# Side-chain preferences at the interface with a Desulfuromonadales HTH protein

The surface covered by the binder is largely helical, with hydrophobic side chains lying among charged ones. It belongs to an HTH cro/C1-type domain-containing protein from Desulfuromonadales, and the binder is a 67-residue helical minibinder. All structures and binding effects described here are model predictions, and experiments might show otherwise.

Target sequence: MTLGKRIRQVRGNRKISAFIEGYGICPNTLMNYEADRRRPDAAFLMRLCEREGVEPNWLLGFKDAGDESVTYKRHVLEMVAAETARRATFQVGPKMGKLLTLAYERAVMTNAGRRQVEEIVRDLLEFLDGCESEELERPESLDDPLSQIAC

Starting binder: SEEEEEIIEWFKKYFGDPEMVDFLKRLMKRPRVRDRLLRRFRKVMDDEDGRDDFYELISDLRLILND

Folding the sequences together gives this model.
Amino acid sequence: MTLGKRIRQVRGNRKISAFIEGYGICPNTLMNYEADRRRPDAAFLMRLCEREGVEPNWLLGFKDAGDESVTYKRHVLEMVAAETARRATFQVGPKMGKLLTLAYERAVMTNAGRRQVEEIVRDLLEFLDGCESEELERPESLDDPLSQIAC
Amino acid sequence: SEEEEEIIEWFKKYFGDPEMVDFLKRLMKRPRVRDRLLRRFRKVMDDEDGRDDFYELISDLRLILND
């Protein structure tokens, strides 16, 4: 995993414009860093590690992503699992395991508290409920033909 | 619908992954899923970070559904 990809991972779901506040760089510079088109200077990397709490040896590639010993956040996993168990309406199994894993990863990436964890889990479960129990839409006589002809 | 086609073309433009486009089309056939995707798209369509977030949501759903 390249330095640019690691920087992109640190930013996570945040907008580039919000993320760069206080770094003294423009959005295009960050985009070039993340794409490995420009090498960041030491001052940027130091501020990144300070502000984001990222371990410098990981950022610089001295510890690979497969051996990432980033803080396992037991309390986040417990919150995700509890909310999932409270809201789930479908069978325990591989889908539940994938949902728990993805929700945990999202919550850690966004540094989520209890409310944000509940929103992440709710969002995924509501999409999945719609996917599993909902009938496929049938063509309606008035909407589809007119929209296809209009122009 | 017209808004449904807008999302599909937007997704194709930025990501170009035919398998993900096909999966997105199958998701859009379900009215409640489509409505939630439309609401999410309206919140994120003006932002590069929102593009990646939308892709990751679709990818997450594909992985969970094993499609």

Each variant is built on the current lead and compared with it. Mutated positions always belong to the binder, while a residue named by letter and number belongs to the target unless assigned to the binder.

## Helix 3 and the start of helix 4

For the variant with R to E at position 26 and R to K at position 40, predicted affinity improves. Position 26, in helix 2, has no steady target contact in either form. In helix 3, the lysine keeps the arginine's salt bridge to D123 and also packs against that residue. The binder shifts its pose as well, so the gain cannot be assigned to one contact. Both mutations are carried forward.

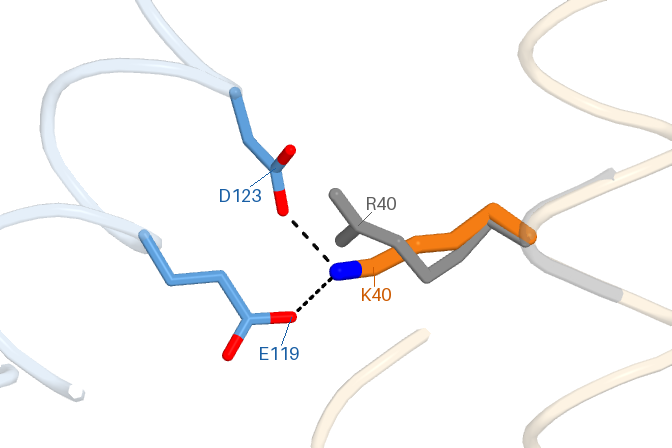
R to K at position 40 near target E119 and D123, with the old binder laid onto the new pose; old side chains are gray, new ones orange and target residues blue. In every panel, a dashed line is a polar contact in that particular model; some don't hold up in repeat predictions, and the text doesn't count them.

The variant with E to P at position 48 and D to M at position 52 may well bind more tightly than the current lead, according to the model. Near the start of helix 4, the glutamate had no stable partner and the aspartate only grazed I16 and M31. Proline now rests on I16 and P27, methionine lies against M31 and E34, and the binder's D49 gains a hydrogen bond to the I16 backbone. Nonpolar side chains plausibly suit this patch better than carboxylates, which are costly to strip of water. This variant becomes the lead.

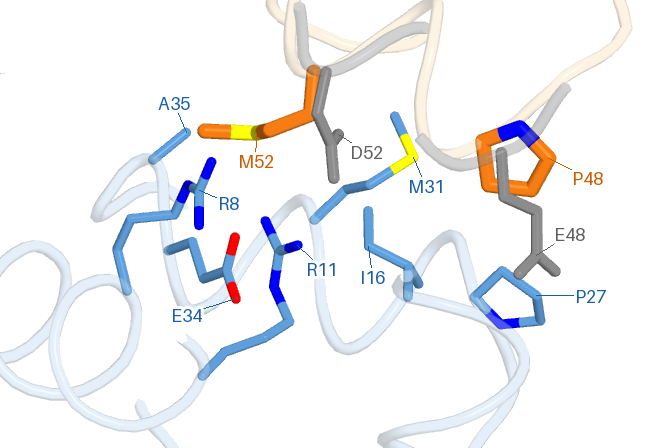
E to P at position 48 and D to M at position 52, with target I16, P27, M31 and E34.

From what the model says, R to W at position 32 with L to Q at position 61 likely diminishes binding greatly. Tryptophan in helix 3 loses the arginine's packing and backbone hydrogen bond with E134. In helix 4, glutamine stays against F127 but trades the leucine's packing on L124 for a hydrogen bond to its backbone. A polar amide may be poorly suited to such hydrophobic neighbours, though either mutation could be responsible. Neither is kept.

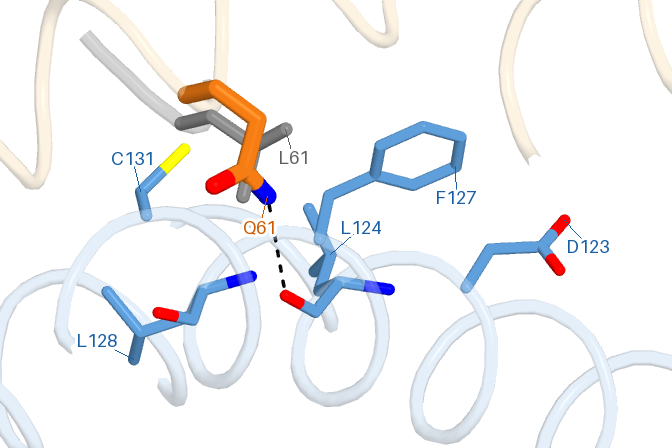
L to Q at position 61, with target L124, F127 and L128.

Against the target, the variant with R to D at position 30 and P to E at position 48 performs far worse in the prediction. The loop arginine hydrogen-bonded to the C131 backbone and packed on C131, E134 and L136, whereas the short aspartate merely brushes G130. Glutamate retains the proline's neighbours and adds M31, but puts charge on a nonpolar patch. Both changes are plausible liabilities, and both are discarded.

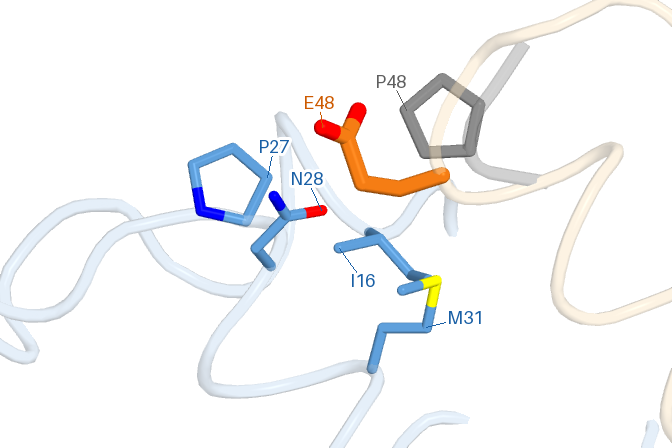
P to E at position 48, with target I16, P27 and M31.

## The face around F127

Applied to the current lead, R to K at position 36 with K to R at position 40 is predicted to be binding-neutral. Position 36 loses its salt bridge to E126 but stays on F127, while position 40 gives up packing on D123 and F127 but keeps its bridge to D123. The two basic residues appear interchangeable in this combination, and the lead stands.

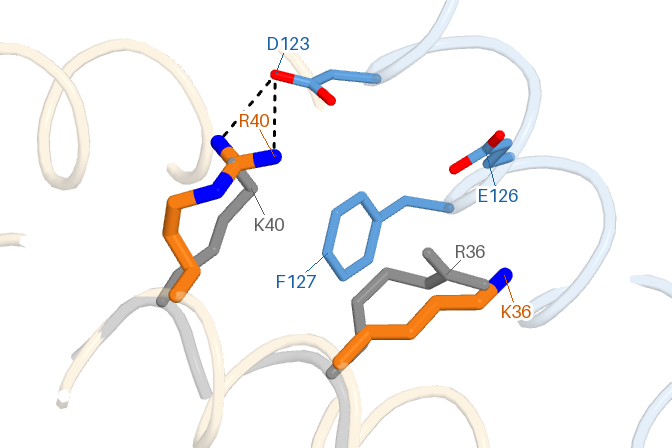
R to K at position 36 and K to R at position 40, with target D123, E126 and F127.

In comparison to the current lead, the binder carrying E to V at position 2 and L to I at position 37 shows essentially no change in computed affinity. Position 2, in helix 1, stays clear of the target. Isoleucine packs on F127 as leucine did, consistent with their equal size and similar hydrophobicity. Neither mutation is adopted.

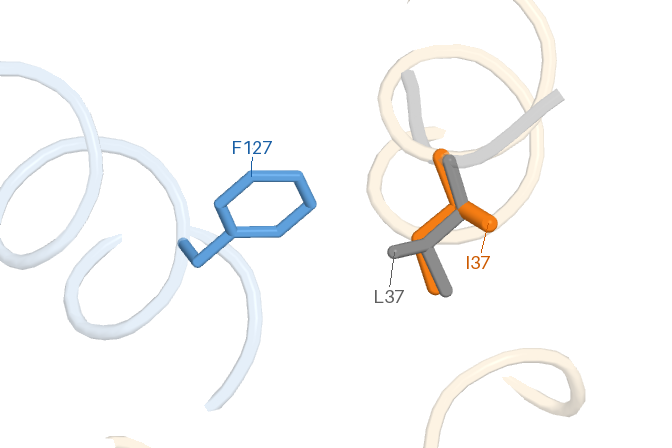
L to I at position 37, beside target F127.

## Polar contacts and interface edges

With P to H at position 31 and D to W at position 49, predicted affinity declines sharply. The model cannot place this variant reliably, so its contacts are unknown. In the lead, the proline packs on E134 and E137, while the aspartate pairs with R11, lies against K15 and I16, and hydrogen-bonds to the I16 backbone. Tryptophan cannot reproduce that carboxylate chemistry, although the histidine may also contribute. The variant is dropped.

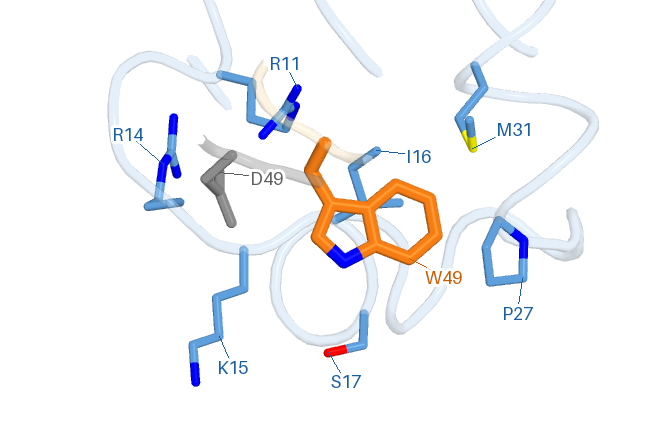
D to W at position 49, with target R11, K15 and I16.

The variant with D to N at position 49 and E to I at position 56 is expected to bind less tightly than the current lead. Asparagine, although close to aspartate in shape, holds none of its contacts. Isoleucine, in mid-helix 4, loses the glutamate's salt bridges to R8 and R106 and only skims R106. Removing negative charge opposite these arginines is a likely cause, and the lead is retained.

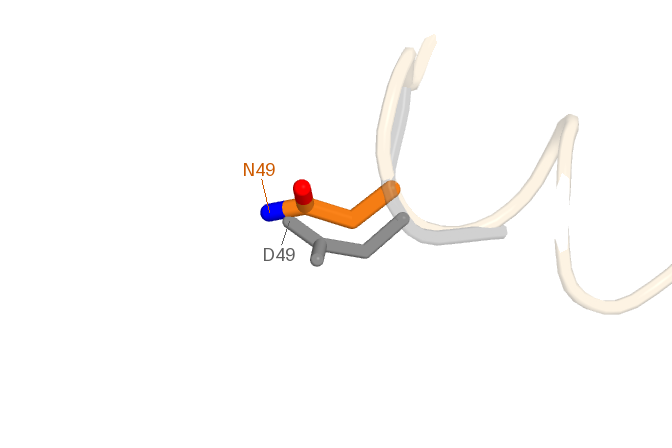
D to N at position 49, with the old binder laid onto the new pose and no target residue near enough to draw.

The model suggests that E to Y at position 56 with L to S at position 63 has little effect on binding. Tyrosine replaces the salt bridges with packing on R8, R106 and M109, perhaps compensating because aromatic rings sit well against arginine. Position 63 exchanges packing on L102 for a backbone hydrogen bond with K98. The pair is not kept, but it indicates that charge at position 56 is dispensable in this setting.

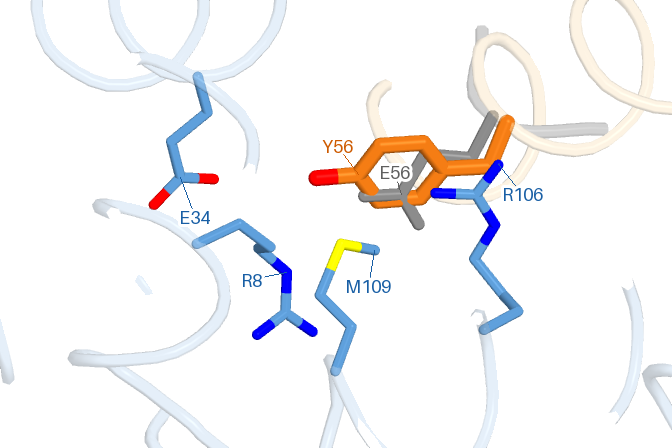
E to Y at position 56, with target R8, R106 and M109.

The variant with E to D at position 56 and L to Q at position 63 performs on par with the current lead in the prediction. The shorter acid still reaches R8 and R106, and glutamine rests on L102 as leucine did. The binder's D53 also pairs with R8. Preserved contacts fit the unchanged result, and the lead stays.

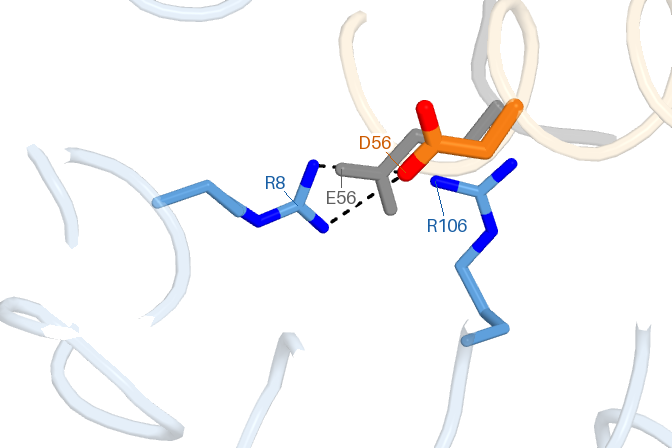
E to D at position 56, with target R8 and R106.

Applied to the current lead, R to F at position 30 with D to N at position 67 is computed to be neutral. Phenylalanine retains only the arginine's packing on E134, and the C-terminal asparagine loses the aspartate's salt bridge to K98. These loop contacts therefore seem to contribute little, and the mutations are set aside.

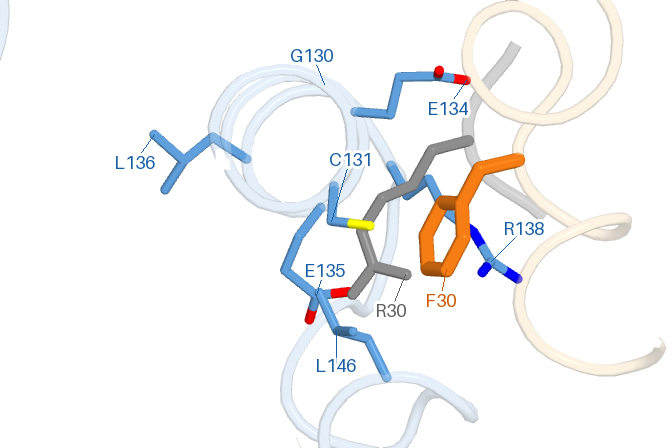
R to F at position 30, with target C131, E134 and L136.

## Helices 3 and 4 between R106 and E137

Relative to the current lead, the binder carrying L to R at position 57 and S to E at position 59 shows a gain in predicted affinity. The serine had no steady partner, whereas glutamate forms salt bridges with K5 and R106. Arginine keeps the leucine's packing on D123 and L124 and exchanges F127 for I120. It also brings positive charge near R106, which the neighbouring acids may offset. The contributions are not separated, and both mutations enter the lead.

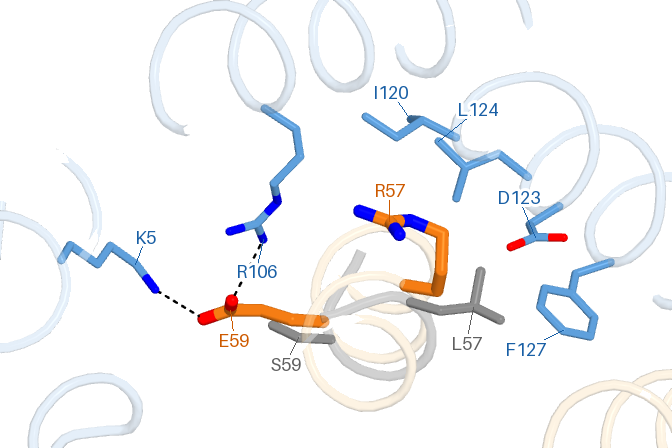
L to R at position 57 and S to E at position 59, with target K5, R106, I120, D123 and L124.

For the variant with R to E at position 32 and P to L at position 48, modelled affinity falls steeply. No dependable binding arrangement emerges. In the lead, the arginine pairs with D129 and hydrogen-bonds to S133, so glutamate could be repelled there. Leucine may also fit I16 and P27 less well than the compact proline. Both are rejected.

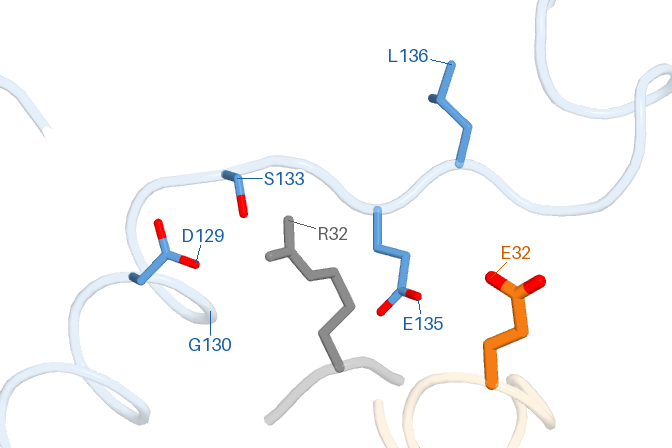
R to E at position 32 near target D129 and S133, with the variant laid onto the earlier design's pose.

The variant with L to V at position 37 and R to Q at position 57 may well bind far less tightly than the current lead, by the model's estimate. Valine still meets F127, though with a smaller side chain. Glutamine hydrogen-bonds to D123 but loses the arginine's packing on I120 and L124. Reduced hydrophobic coverage may outweigh relief of the repulsion from R106. The lead is unchanged.

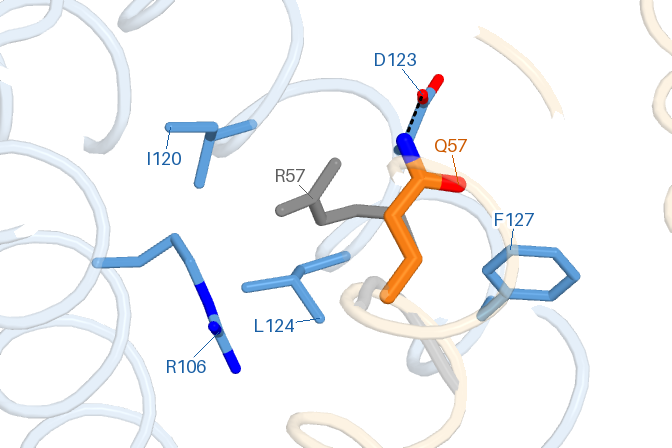
R to Q at position 57, with target R106, I120, D123 and L124.

From what the model says, R to L at position 36 with R to M at position 51 likely enhances binding. Leucine keeps the packing on E126 and F127 without the arginine's hydrogen bond to the E126 backbone. Methionine likewise stays on M31 while giving up a hydrogen bond to N28. The binder's K40 gains a salt bridge to E126. Uncharged side chains may cover F127 and M31 at a lower desolvation cost, and the pair is carried forward.

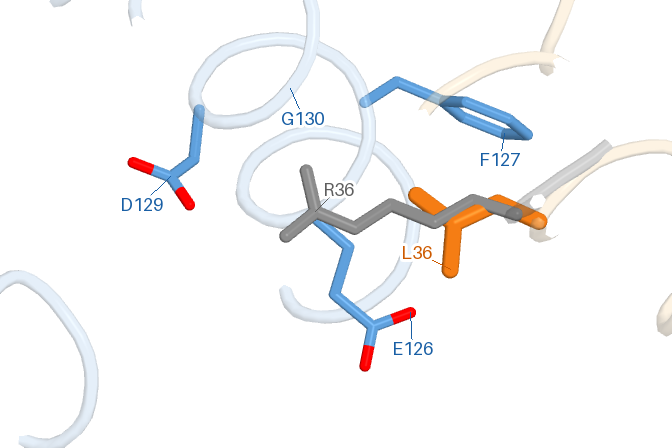
R to L at position 36, with target E126 and F127.

The variant with R to K at position 32 and L to V at position 36 is predicted to perform as well as the current lead. Lysine trades the bridge to D129 for one to E137, with further contacts at S133 and E134. Valine loses E126 but keeps F127. Retaining a positive charge and a nonpolar contact may suffice here, and the lead remains.

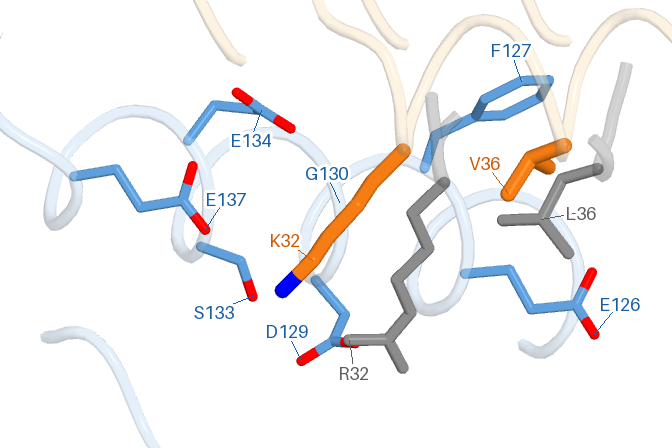
R to K at position 32 and L to V at position 36, with target F127, D129, E134 and E137.

## Helix 4 and the region around R11

Applied to the current lead, M to D at position 52 with R to L at position 57 strongly disfavors binding in the model. Both restore starting residues. Aspartate gains salt bridges to R8 and R11, but abandons M31 and sits near the like-charged E34. Leucine regains F127 and loses I120, while the binder's K40 loses its packing and its bridge to E126. The new salt bridges apparently fail to compensate, and the variant is discarded.

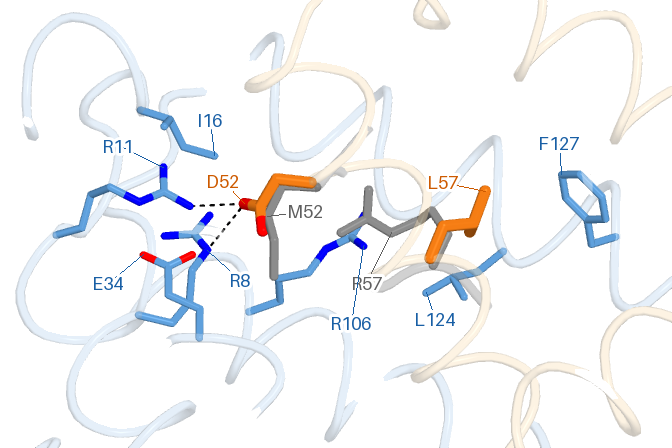
M to D at position 52 and R to L at position 57, with target R8, R11, E34, L124 and F127.

In comparison to the current lead, the binder carrying D to E at position 49 and D to N at position 67 shows a loss of predicted affinity. Glutamate keeps the aspartate's charge but touches only K15, losing R11 and I16. Position 67 goes from grazing K98 to a backbone hydrogen bond with it. Since asparagine was tolerated there in another pairing, the extra length at position 49 is the likelier cause. Neither is kept.

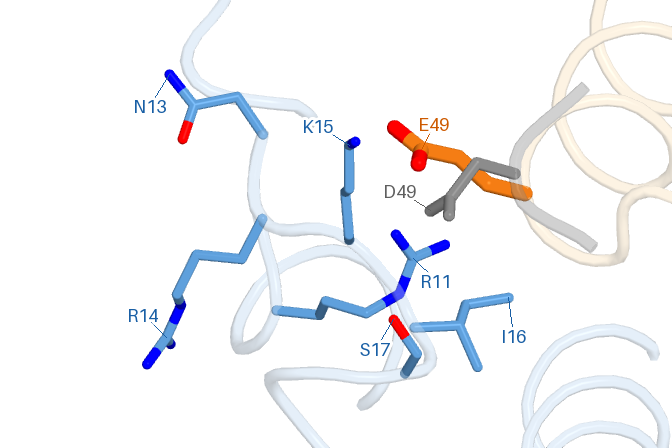
D to E at position 49, with target R11, K15 and I16.

## What the target asks of a binder

The best design overall is the lead that gained leucine at position 36 and methionine at position 51. It is predicted to bind far better than the starting binder, with a confidently modelled interface.

Final binder: SEEEEEIIEWFKKYFGDPEMVDFLKELMKRPRVRDLLLRKFRKVMDDPDGMMDFYERIEDLRLILND

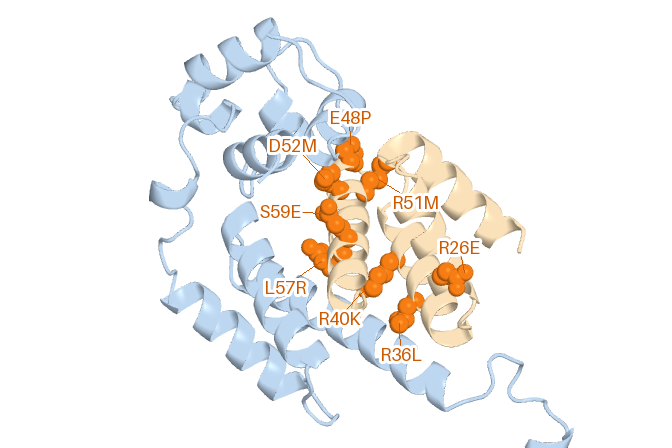
The final complex, with the target pale blue, the binder pale orange and side chains that differ from the start as orange spheres.

Because mutations come in pairs, preferences at single positions remain inferences. The predictions favor nonpolar coverage of two patches. Around I16, P27 and M31, the preferred binder residues are proline at position 48 and methionines at 51 and 52. Around F127, they are a hydrophobic residue at 36 and leucine or isoleucine at 37, with leucine at 61. The binder's V33, I64 and L65 extend this packing toward C131 and L99, although they are untested.

Around these patches, the predictions favor complementary charge. Aspartate at position 49 meets R11 and the I16 backbone, and every variant replacing it fares worse. Acids at 56, 59 and 60 face the basic group of K5, R8 and R106, while basic residues at 32 and 40 face the acidic stretch from D123 to E137. Arginine at 57 is preferred despite the nearby R106, perhaps because its long chain reaches I120.

Positions 56, 63 and 67 accept some variation, as does position 30 with phenylalanine. The predictions argue against replacing the aspartate at 49, placing acids at 30, 32, 48 or 52, introducing tryptophan at 32, and trading the packing at 57 or 61 for a glutamine hydrogen bond.